Editing an antibody Fv against nucleoside diphosphate kinase

The target was nucleoside diphosphate kinase: MERTFIMIKPDGVKRKMIGEIFKRFEQKGYKLESIKSLVPGVEIIRKHYKEHVNKPFYKSLEEFMTSGMVIPMVWSGINIISGARKIAGATNPNDADIGTIRGDYATEVDNNLVHTSDSPKSAEEEINTWFDVSELKSSN

The starting Fv, with its heavy (H:) and light (L:) chains each numbered sequentially, was: VH: QVQLVQSGAEVKKPGASVKVSCKAFGYSFTNEASHWVRQAPGQGLEWVGWIVMDNDRRNYAQKFQGRVTMTRDTSISTAYMELSRLRSDDTAVYYCARRTYGAGVLRIWGQGTMVTVSS VL: DIQMTQSPSSVSASVGDRVTIACRASESISDSLNWYQQRPGKAPQLLIYAAFLLLSGVPSRFSGSGSGTDFTLTINSLQPEDFATYYCQQDKHALRTFGGGTKLEIK

Predicted complex (target, then binder):
């Protein structure tokens, strides 16, 4: 079963959108495999955004992502990597369709509520960045 | 800041067992695995296994299966590694190490426990 | 098991030199590679994670590169405190493995 990484960003938490975001993935029929909350340190944010660490916008992104609680999650389902991206909507909310999380609830790319993995490679890397193997073995 | 403090050095005879403790001090820690790594004198690092503090899940390197048992006591924030049927080539410094917040990186290390196995 | 091979096993160098240490994985580990420094009598300390990311407080003279199977640690302008043993370690799989180490000695 395909897995993906989904994370509610600090703005999604501060705006009290946890329940609504979670509901949209659960009601689609996807399975929650793991969930946690934390205020991230700089090291995990640098690992998550490692492709961007040398870009001009990175410092402000790091400050934003360490500014409050996030909710990282692992979900599974048929074609879930593509499906979760459709539910989230376009990264720029101004391009996101009505009916998507970003289209319904966000107006700015810097405050777009949620992160979803964009490929099977990114999903595997992001799951391993935020979760240890001990956290992914829920039957144990 | 989290700190790991290990039990003192041990001298054992072949065939005996040793139990090394690793106590965590500081902030929250219970959903992370406690890793054990050993280093024989003049040799490199060798991973032994891990145990999760809050759900008692364990994983051991194949070389140590059947001889190592890892346990924990969450009430005192302590992980244990017991190695049985000791041989002279088990002489090593045994380290405990932990990640923080779910990353795969062993950031926090104990000071090490020297275990000497000699006749 | 993923085998990690380091080279050289030792290197002699002087303060101010540039040193490069190689690490090779037996299969692709993407960038799931960490570098540790171990001074004599001390526990290992993390320097670099995700192949190239420096841990906070690590001097900028340290750098890491590579992806897949081939990785390097580079130390520019060696300082006296840099004479130690360096280990690579993969964390792609739950069964972590270390390289054999590279001892950096003063010439």
């Amino acid at each position: 079963m395909e897995r993906t990484f989904i994370m509610i960003k600090p703005d999604g938490v501060k705006r009290k959108m946890i329940g609504e975001i979670f509901k949209r993935f659960e009601q689609k029929g996807y399975k929650l495999e793991s969930i946690k909350s934390l205020v991230p340190g700089v090291e995990i944010i640098r690992k998550h955004y490692k492709e961007h660490v040398n870009k001009p916008f990175y410092k402000s992104l790091e400050e934003f992502m360490t500014s409050g609680m996030v909710i990282p999650m692992v979900w599974s389902g048929i074609n879930i990597i593509s499906g979760a991206r459709k539910i989230a909507g376009a990264t720029n909310p101004n391009d996101a369709d009505i009916g998507t999380i970003r289209g319904d609830y966000a107006t700015e790319v810097d405050n777009n509520l949620v992160h979803t993995s964009d490929s099977p490679k990114s999903a595997e890397e992001e799951i391993n960045t935020w979760f240890d193997v001990s956290e992914l073995k829920s039957s144990n | 800041q989290v700190q790991l403090v290990q039990s003192g050095a041990e001298v054992k005879k072949p065939g005996a067992s040793v139990k090394v403790s690793c106590k965590a001090f500081g902030y929250s820690f219970t959903n992370e695995a406690s890793h054990w790594v050993r280093q024989a004198p003049g040799q490199g690092l060798e991973w032994v296994g891990w145990i999760v503090m809050d759900n008692d899940r364990r994983n051991y390197a194949q070389k140590f299966q059947g001889r190592v048992t890892m346990t924990r006591d969450t009430s005192i924030s302590t992980a244990y590694m017991e190695l049985s049927r000791l041989r002279s080539d088990d002489t090593a410094v045994y380290y405990c190490a932990r990640r923080t917040y779910g990353a795969g990186v062993l950031r926090i290390w104990g000071q090490g426990t020297m275990v000497t196995v000699s006749s | 098991d993923i085998q990690m091979t380091q080279s050289p096993s030792s290197v002699s160098a002087s303060v101010g030199d540039r040193v490069t240490i190689a690490c090779r994985a037996s299969e692709s580990i993407s960038d799931s590679l960490n570098w540790y420094q171990q001074r004599p009598g001390k526990a290992p300390q993390l320097l670099i994670y995700a192949a190239f990311l420096l841990l906070s407080g690590v001097p900028s003279r340290f750098s890491g590169s590579g992806s897949g199977t081939d990785f390097t640690l580079t130390i520019n302008s060696l300082q006296p405190e840099d004479f130690a043993t360096y280990y690579c370690q993969q964390d792609k799989h739950a069964l972590r493995t270390f390289g054999g180490g590279t001892k950096l000695e003063i010439k």

All structures and effects on binding described here were computed, and none was measured in an experiment.

1. H:R57S, in CDR-H2, left predicted binding about the same, and the starting design remained the template. H:Arg57 had hydrogen-bonded to the backbone of the target's Ser134 and lain against Ser134 and Lys137, whereas the short serine only grazed Ser134. H:Trp50 and H:Val52 also lost touch with Val133 and Ser134, so the contacts did not explain why the edit was tolerated.

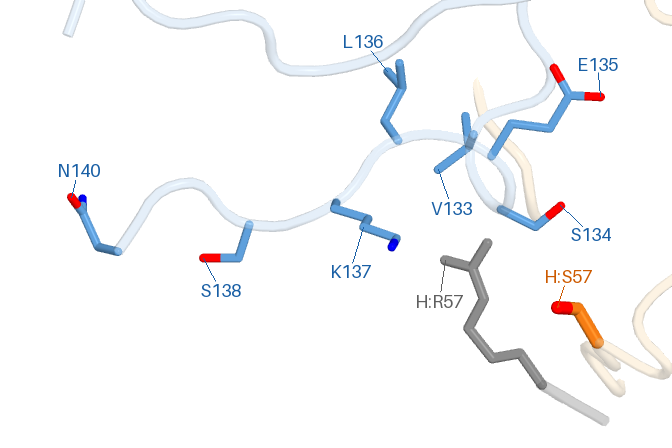
H:R57S, with the old side chain in gray, the new one in orange, and target residues including Val133, Ser134 and Lys137 in blue. These views use one predicted model apiece and draw its polar contacts as dashes; some don't hold up in repeat predictions, and the text doesn't count them.

2. H:F29Y in CDR-H1, together with H:G102S, H:A103S and H:V105L in CDR-H3, gave a better predicted binder, which became the template. None of the original residues had steadily touched the target. Now H:Ser102 formed a main-chain hydrogen bond with the backbone of Gly41, H:Ser103 brushed Glu43 and Ile44, and the longer H:Leu105 rested against Glu43. H:Tyr29 made no lasting contact. A closer fit of CDR-H3 was the likely reason, though no single edit could be credited.

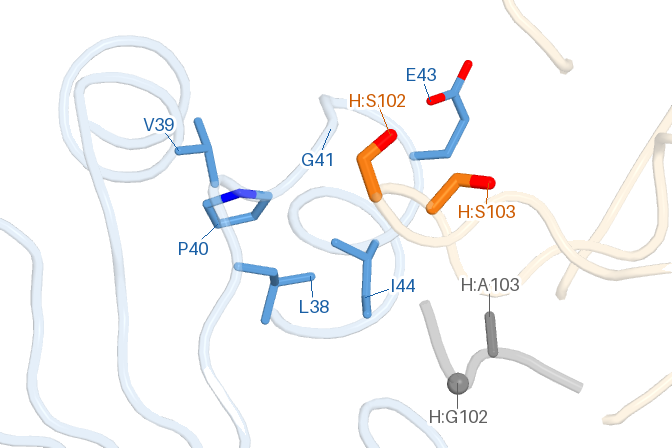
H:G102S and H:A103S near target Gly41, Glu43 and Ile44, with the old binder laid onto the new pose.

3. H:R99K, in CDR-H3, made no appreciable difference to predicted binding and was not kept. The arginine had formed salt bridges with the target's Asp132 and Glu135 while sitting near the like-charged Lys36. Lysine held on to Asp132 but was no longer close to Glu135 or Lys36, so a lost attraction may have been offset by a lost repulsion.

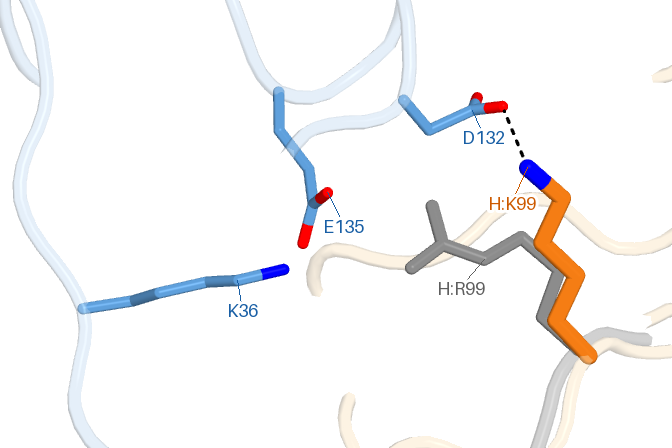
H:R99K beside target Lys36, Asp132 and Glu135.

4. L:L55F, in CDR-L2, was predicted to weaken binding, and the template stood. Both leucine and phenylalanine lay against the target's Glu43, but with the ring present, the salt bridge from H:Arg107 to that glutamate disappeared. The extra bulk probably disturbed the charge pair without adding anything in return.

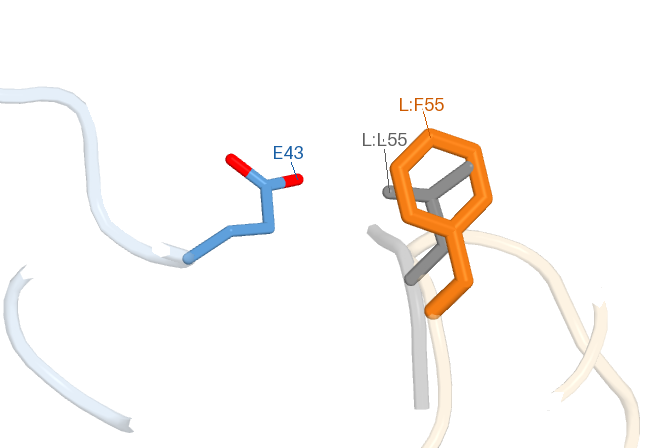
L:L55F beside target Glu43.

5. With H:G104N, in CDR-H3, predicted binding was stronger, and the edit joined the template. Glycine had made no stable contact, whereas asparagine hydrogen-bonded to the target backbone at Asn128, Thr129 and Phe131. An amide suits the main-chain groups left exposed where a helix ends, which plausibly accounted for the gain. H:Glu32 also ceased to sit near the like-charged Glu135.

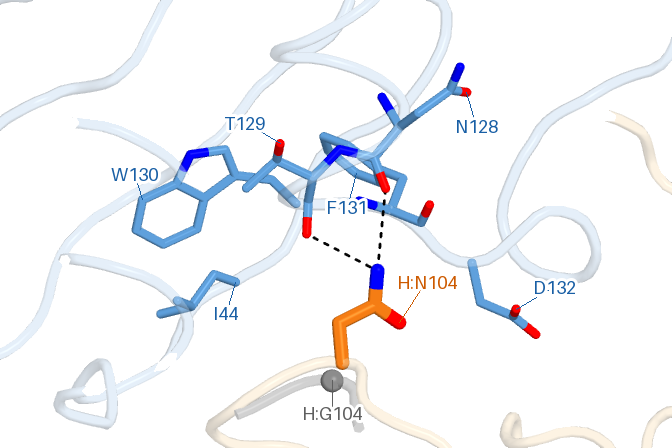
H:G104N with target Ile44 and the stretch from Asn128 to Asp132.

6. H:L106I, also in CDR-H3, brought a predicted gain and was carried forward. Neither side chain steadily touched the target, so the effect was presumably indirect, perhaps through the β-branched isoleucine shaping the loop. H:Asn31 gained a hydrogen bond from its backbone to Ser134, and H:Arg57 one to the backbone of Val133. However, H:Arg99 lost its salt bridge to Asp132 and came near Lys36, so the contacts gave only a partial explanation.

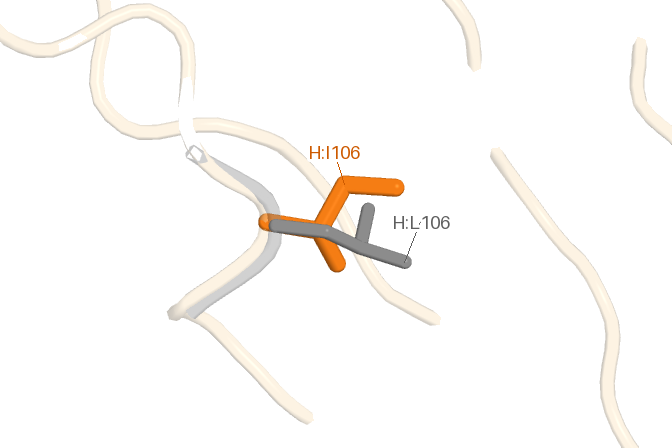
H:L106I, with no target residue close enough to be drawn.

7. H:R99K, tried on the updated template, gave a poorer predicted binder and was dropped. Like the arginine, lysine lay against Asp132, paired with Glu135 and sat near Lys36. The differences lay elsewhere: the hydrogen bonds gained in step 6 vanished and H:Tyr101 left Lys36, although H:Asn104 picked up Asp132. Set beside step 3, this suggested that the cost of a conservative edit depended on the surrounding loop.

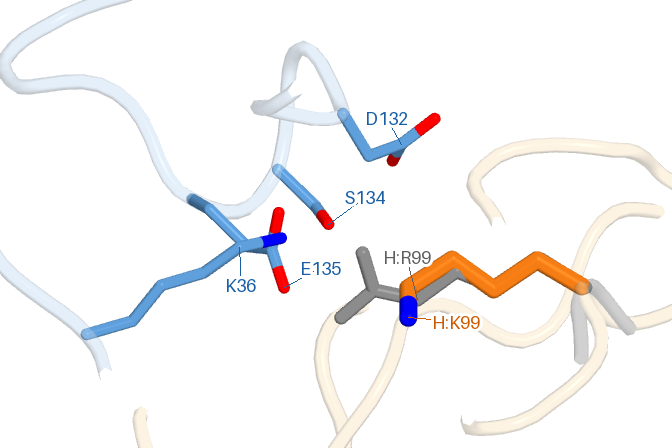
H:R99K among target Lys36, Asp132, Ser134 and Glu135.

8. H:E32Y, in CDR-H1, produced a predicted loss and was not retained. The glutamate had only skimmed the target's Ser134, and tyrosine did no more at Glu135. Around it, H:Asn31 and H:Arg57 lost their hydrogen bonds to Ser134 and Val133, respectively, and H:Trp50 shifted from Val133 to Ser134. New contacts between H:Tyr101 and Val39 apparently did not compensate.

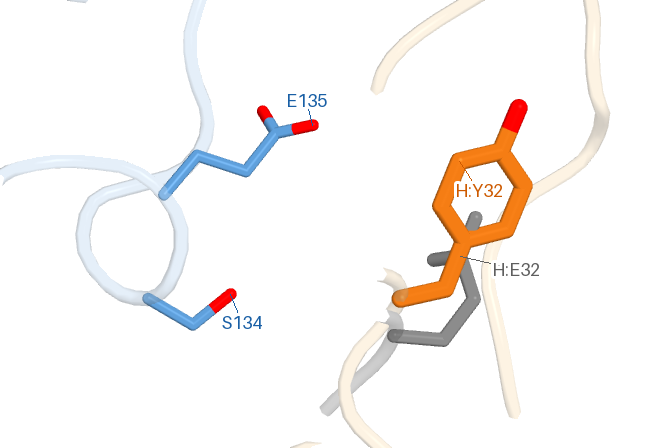
H:E32Y beside target Ser134 and Glu135.

9. After H:M53F, in CDR-H2, predicted binding was essentially unchanged, and the template kept its methionine. Neither residue made a persistent contact with the target, so exchanging one hydrophobic side chain for another probably mattered little to the interface.

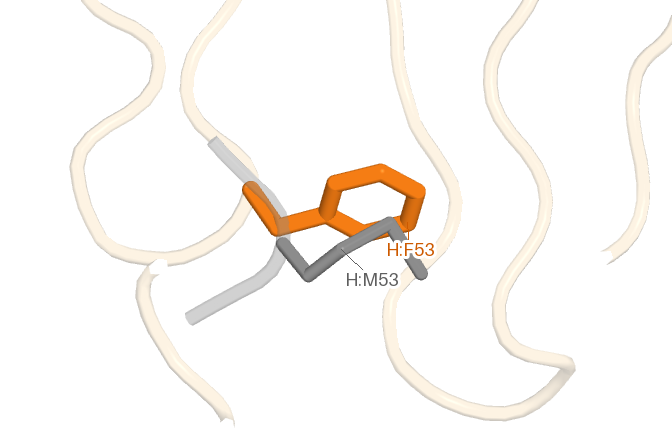
H:M53F, with no target residue near enough to be shown.

10. H:L105Q in CDR-H3, L:D31N in CDR-L1, and L:A50G and L:S56P in CDR-L2 were together predicted to weaken binding greatly, and none was kept. H:Gln105 gave up the leucine's contact with Glu43. L:Asn31 still touched Lys50 but, being neutral, could not preserve the salt bridge, and L:Gly50 lacked the methyl group that had met Lys47. L:Pro56 did settle against Glu43. Losing both charge pairing and close fit on this part of the target was a plausible cause, but the edits could not be separated.

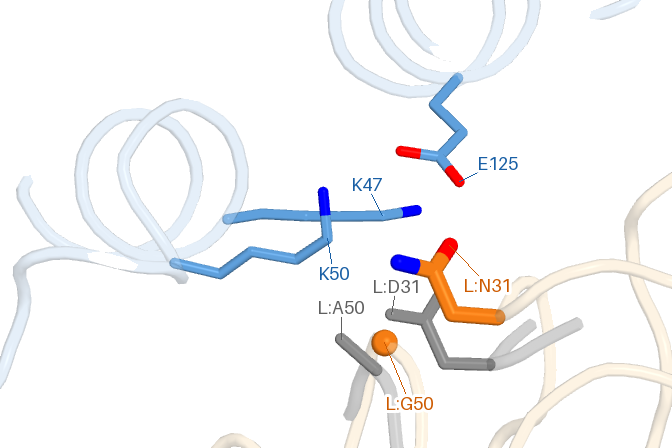
L:D31N and L:A50G with target Lys47, Lys50 and Glu125.

11. H:S103V, in CDR-H3, made a much poorer predicted binder, leaving the template as it was. Valine pressed against Glu43 and Ile44, which serine had only brushed. Yet H:Ser102 lost its backbone hydrogen bond to Gly41, H:Asn104 lost its bond to Thr129, and H:Tyr101 came away from Lys36. The branched side chain seemed to gain its own contacts by displacing the rest of the loop.

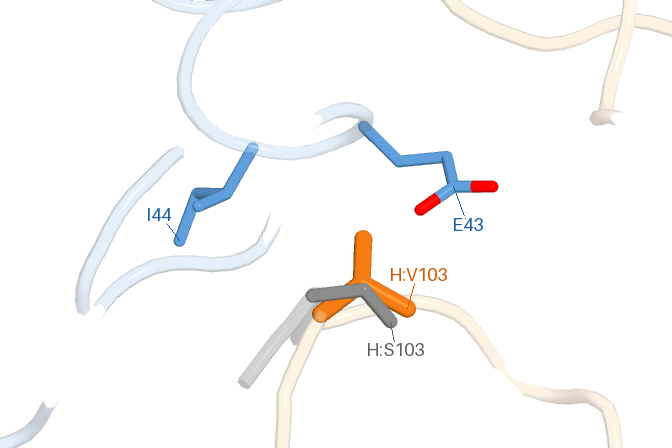
H:S103V beside target Glu43 and Ile44.

12. Combining H:R99K in CDR-H3, L:Y49K in the framework, and L:L53V and L:L55G in CDR-L2 led to a large predicted loss, and the set was discarded. The Fv could not be placed reliably on the target, so its new contacts were unknown. In the template, L:Tyr49 had hydrogen-bonded to the Glu43 backbone and, with L:Leu53 and L:Leu55, covered Glu43, Arg46 and Lys47. Trimming that surface and putting a positive charge near Lys47 may have added to the cost of H:R99K seen in step 7.

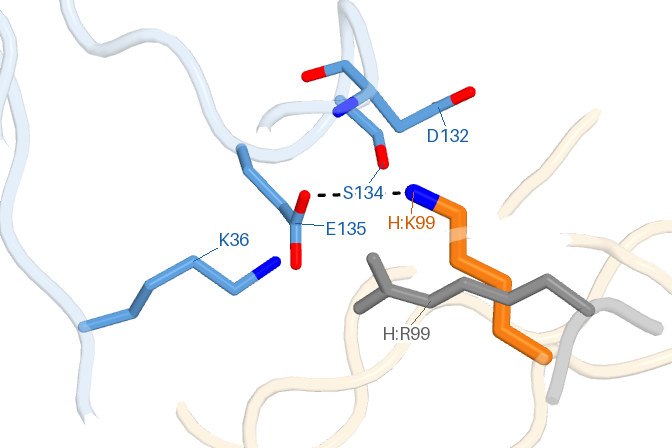
H:R99K with target Lys36, Asp132, Ser134 and Glu135.

13. With H:E32K in CDR-H1, L:Y49E in the framework, L:A50F in CDR-L2 and L:R96K in CDR-L3, predicted binding was far weaker, and the template was retained. The modelled complex was too uncertain to read contacts from. The edits removed the tyrosine that had lain over Glu43 and Lys47, put a large ring where alanine had fitted against Lys47, replaced the arginine paired with Asp132, and reversed a charge near Ser134. Any of these could have contributed.

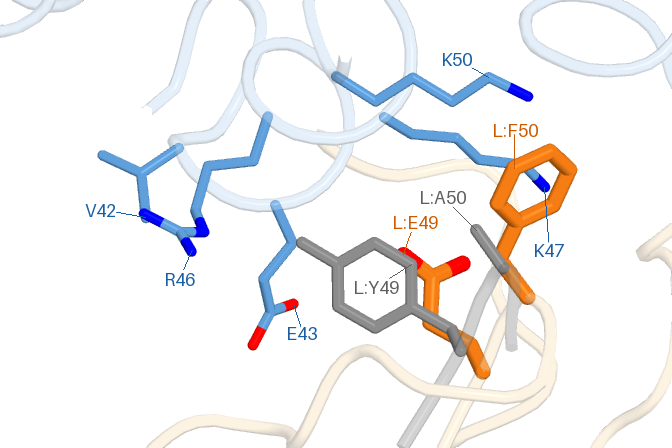
L:Y49E and L:A50F with target Val42, Glu43, Arg46, Lys47 and Lys50.

14. H:T100D, in CDR-H3, was predicted to leave binding much as it was and was not adopted. Although its neighbours H:Arg99 and H:Tyr101 both engaged the target, neither threonine nor aspartate did so steadily, and the added charge apparently found no partner there.

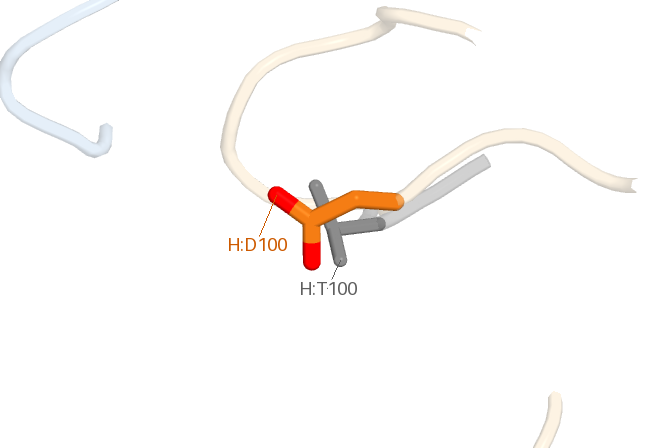
H:T100D, with no target residue within drawing distance.

15. H:E32L, in CDR-H1, caused a large predicted loss and was set aside. Leucine only grazed Glu135, much as glutamate had grazed Ser134. As with tyrosine in step 8, H:Asn31 lost its hydrogen bond to Ser134 and H:Trp50 left Val133; here H:Tyr101 also left Lys36. Glutamate may have helped to position its neighbours, but the contacts did not explain why leucine cost so much more than tyrosine.

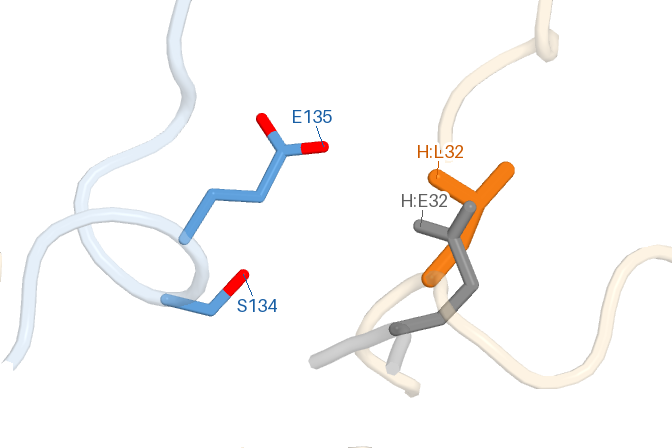
H:E32L beside target Ser134 and Glu135.

The best design was the template reached at step 6, a far better predicted binder than the start, with a confidently modelled interface. It carried H:F29Y, H:G102S, H:A103S, H:G104N, H:V105L and H:L106I: VH: QVQLVQSGAEVKKPGASVKVSCKAFGYSYTNEASHWVRQAPGQGLEWVGWIVMDNDRRNYAQKFQGRVTMTRDTSISTAYMELSRLRSDDTAVYYCARRTYSSNLIRIWGQGTMVTVSS VL: DIQMTQSPSSVSASVGDRVTIACRASESISDSLNWYQQRPGKAPQLLIYAAFLLLSGVPSRFSGSGSGTDFTLTINSLQPEDFATYYCQQDKHALRTFGGGTKLEIK

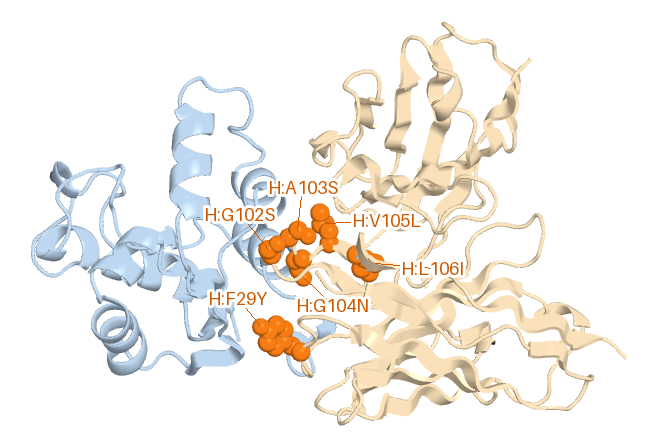
The final complex, with the target in pale blue, the binder in pale orange and the side chains that differ from the start as orange spheres.

Against this target, the predictions favored a CDR-H3 that hydrogen-bonded to exposed backbone, with H:Tyr101 at Ser37, H:Ser102 at Gly41 and the amide of H:Asn104 at Thr129 and Phe131. Within that loop they preferred a small serine to valine at H:103, and isoleucine to leucine at H:106. The target's Glu43, Arg46 and Lys47 were covered by aromatic and aliphatic side chains, namely L:Tyr49, L:Ala50, L:Leu53, L:Leu55 and H:Leu105, though most of these were tested only in groups. The favored design also matched charges, pairing H:Arg99 with Glu135, H:Arg107 with Glu43, L:Arg96 with Asp132, L:Lys92 with Glu124 and L:Asp31 with Lys50. H:Asn31, H:Trp50, H:Val52 and H:Arg57 held the stretch around Val133 and Ser134, although that arginine had been dispensable in the starting design.

The predictions argued against tyrosine or leucine in place of H:Glu32, phenylalanine at L:55, lysine at H:99 in the final loop, and combined edits that stripped the light-chain surface facing Glu43 to Lys50. Added bulk was disfavored where it cost neighbouring residues their hydrogen bonds or salt bridges.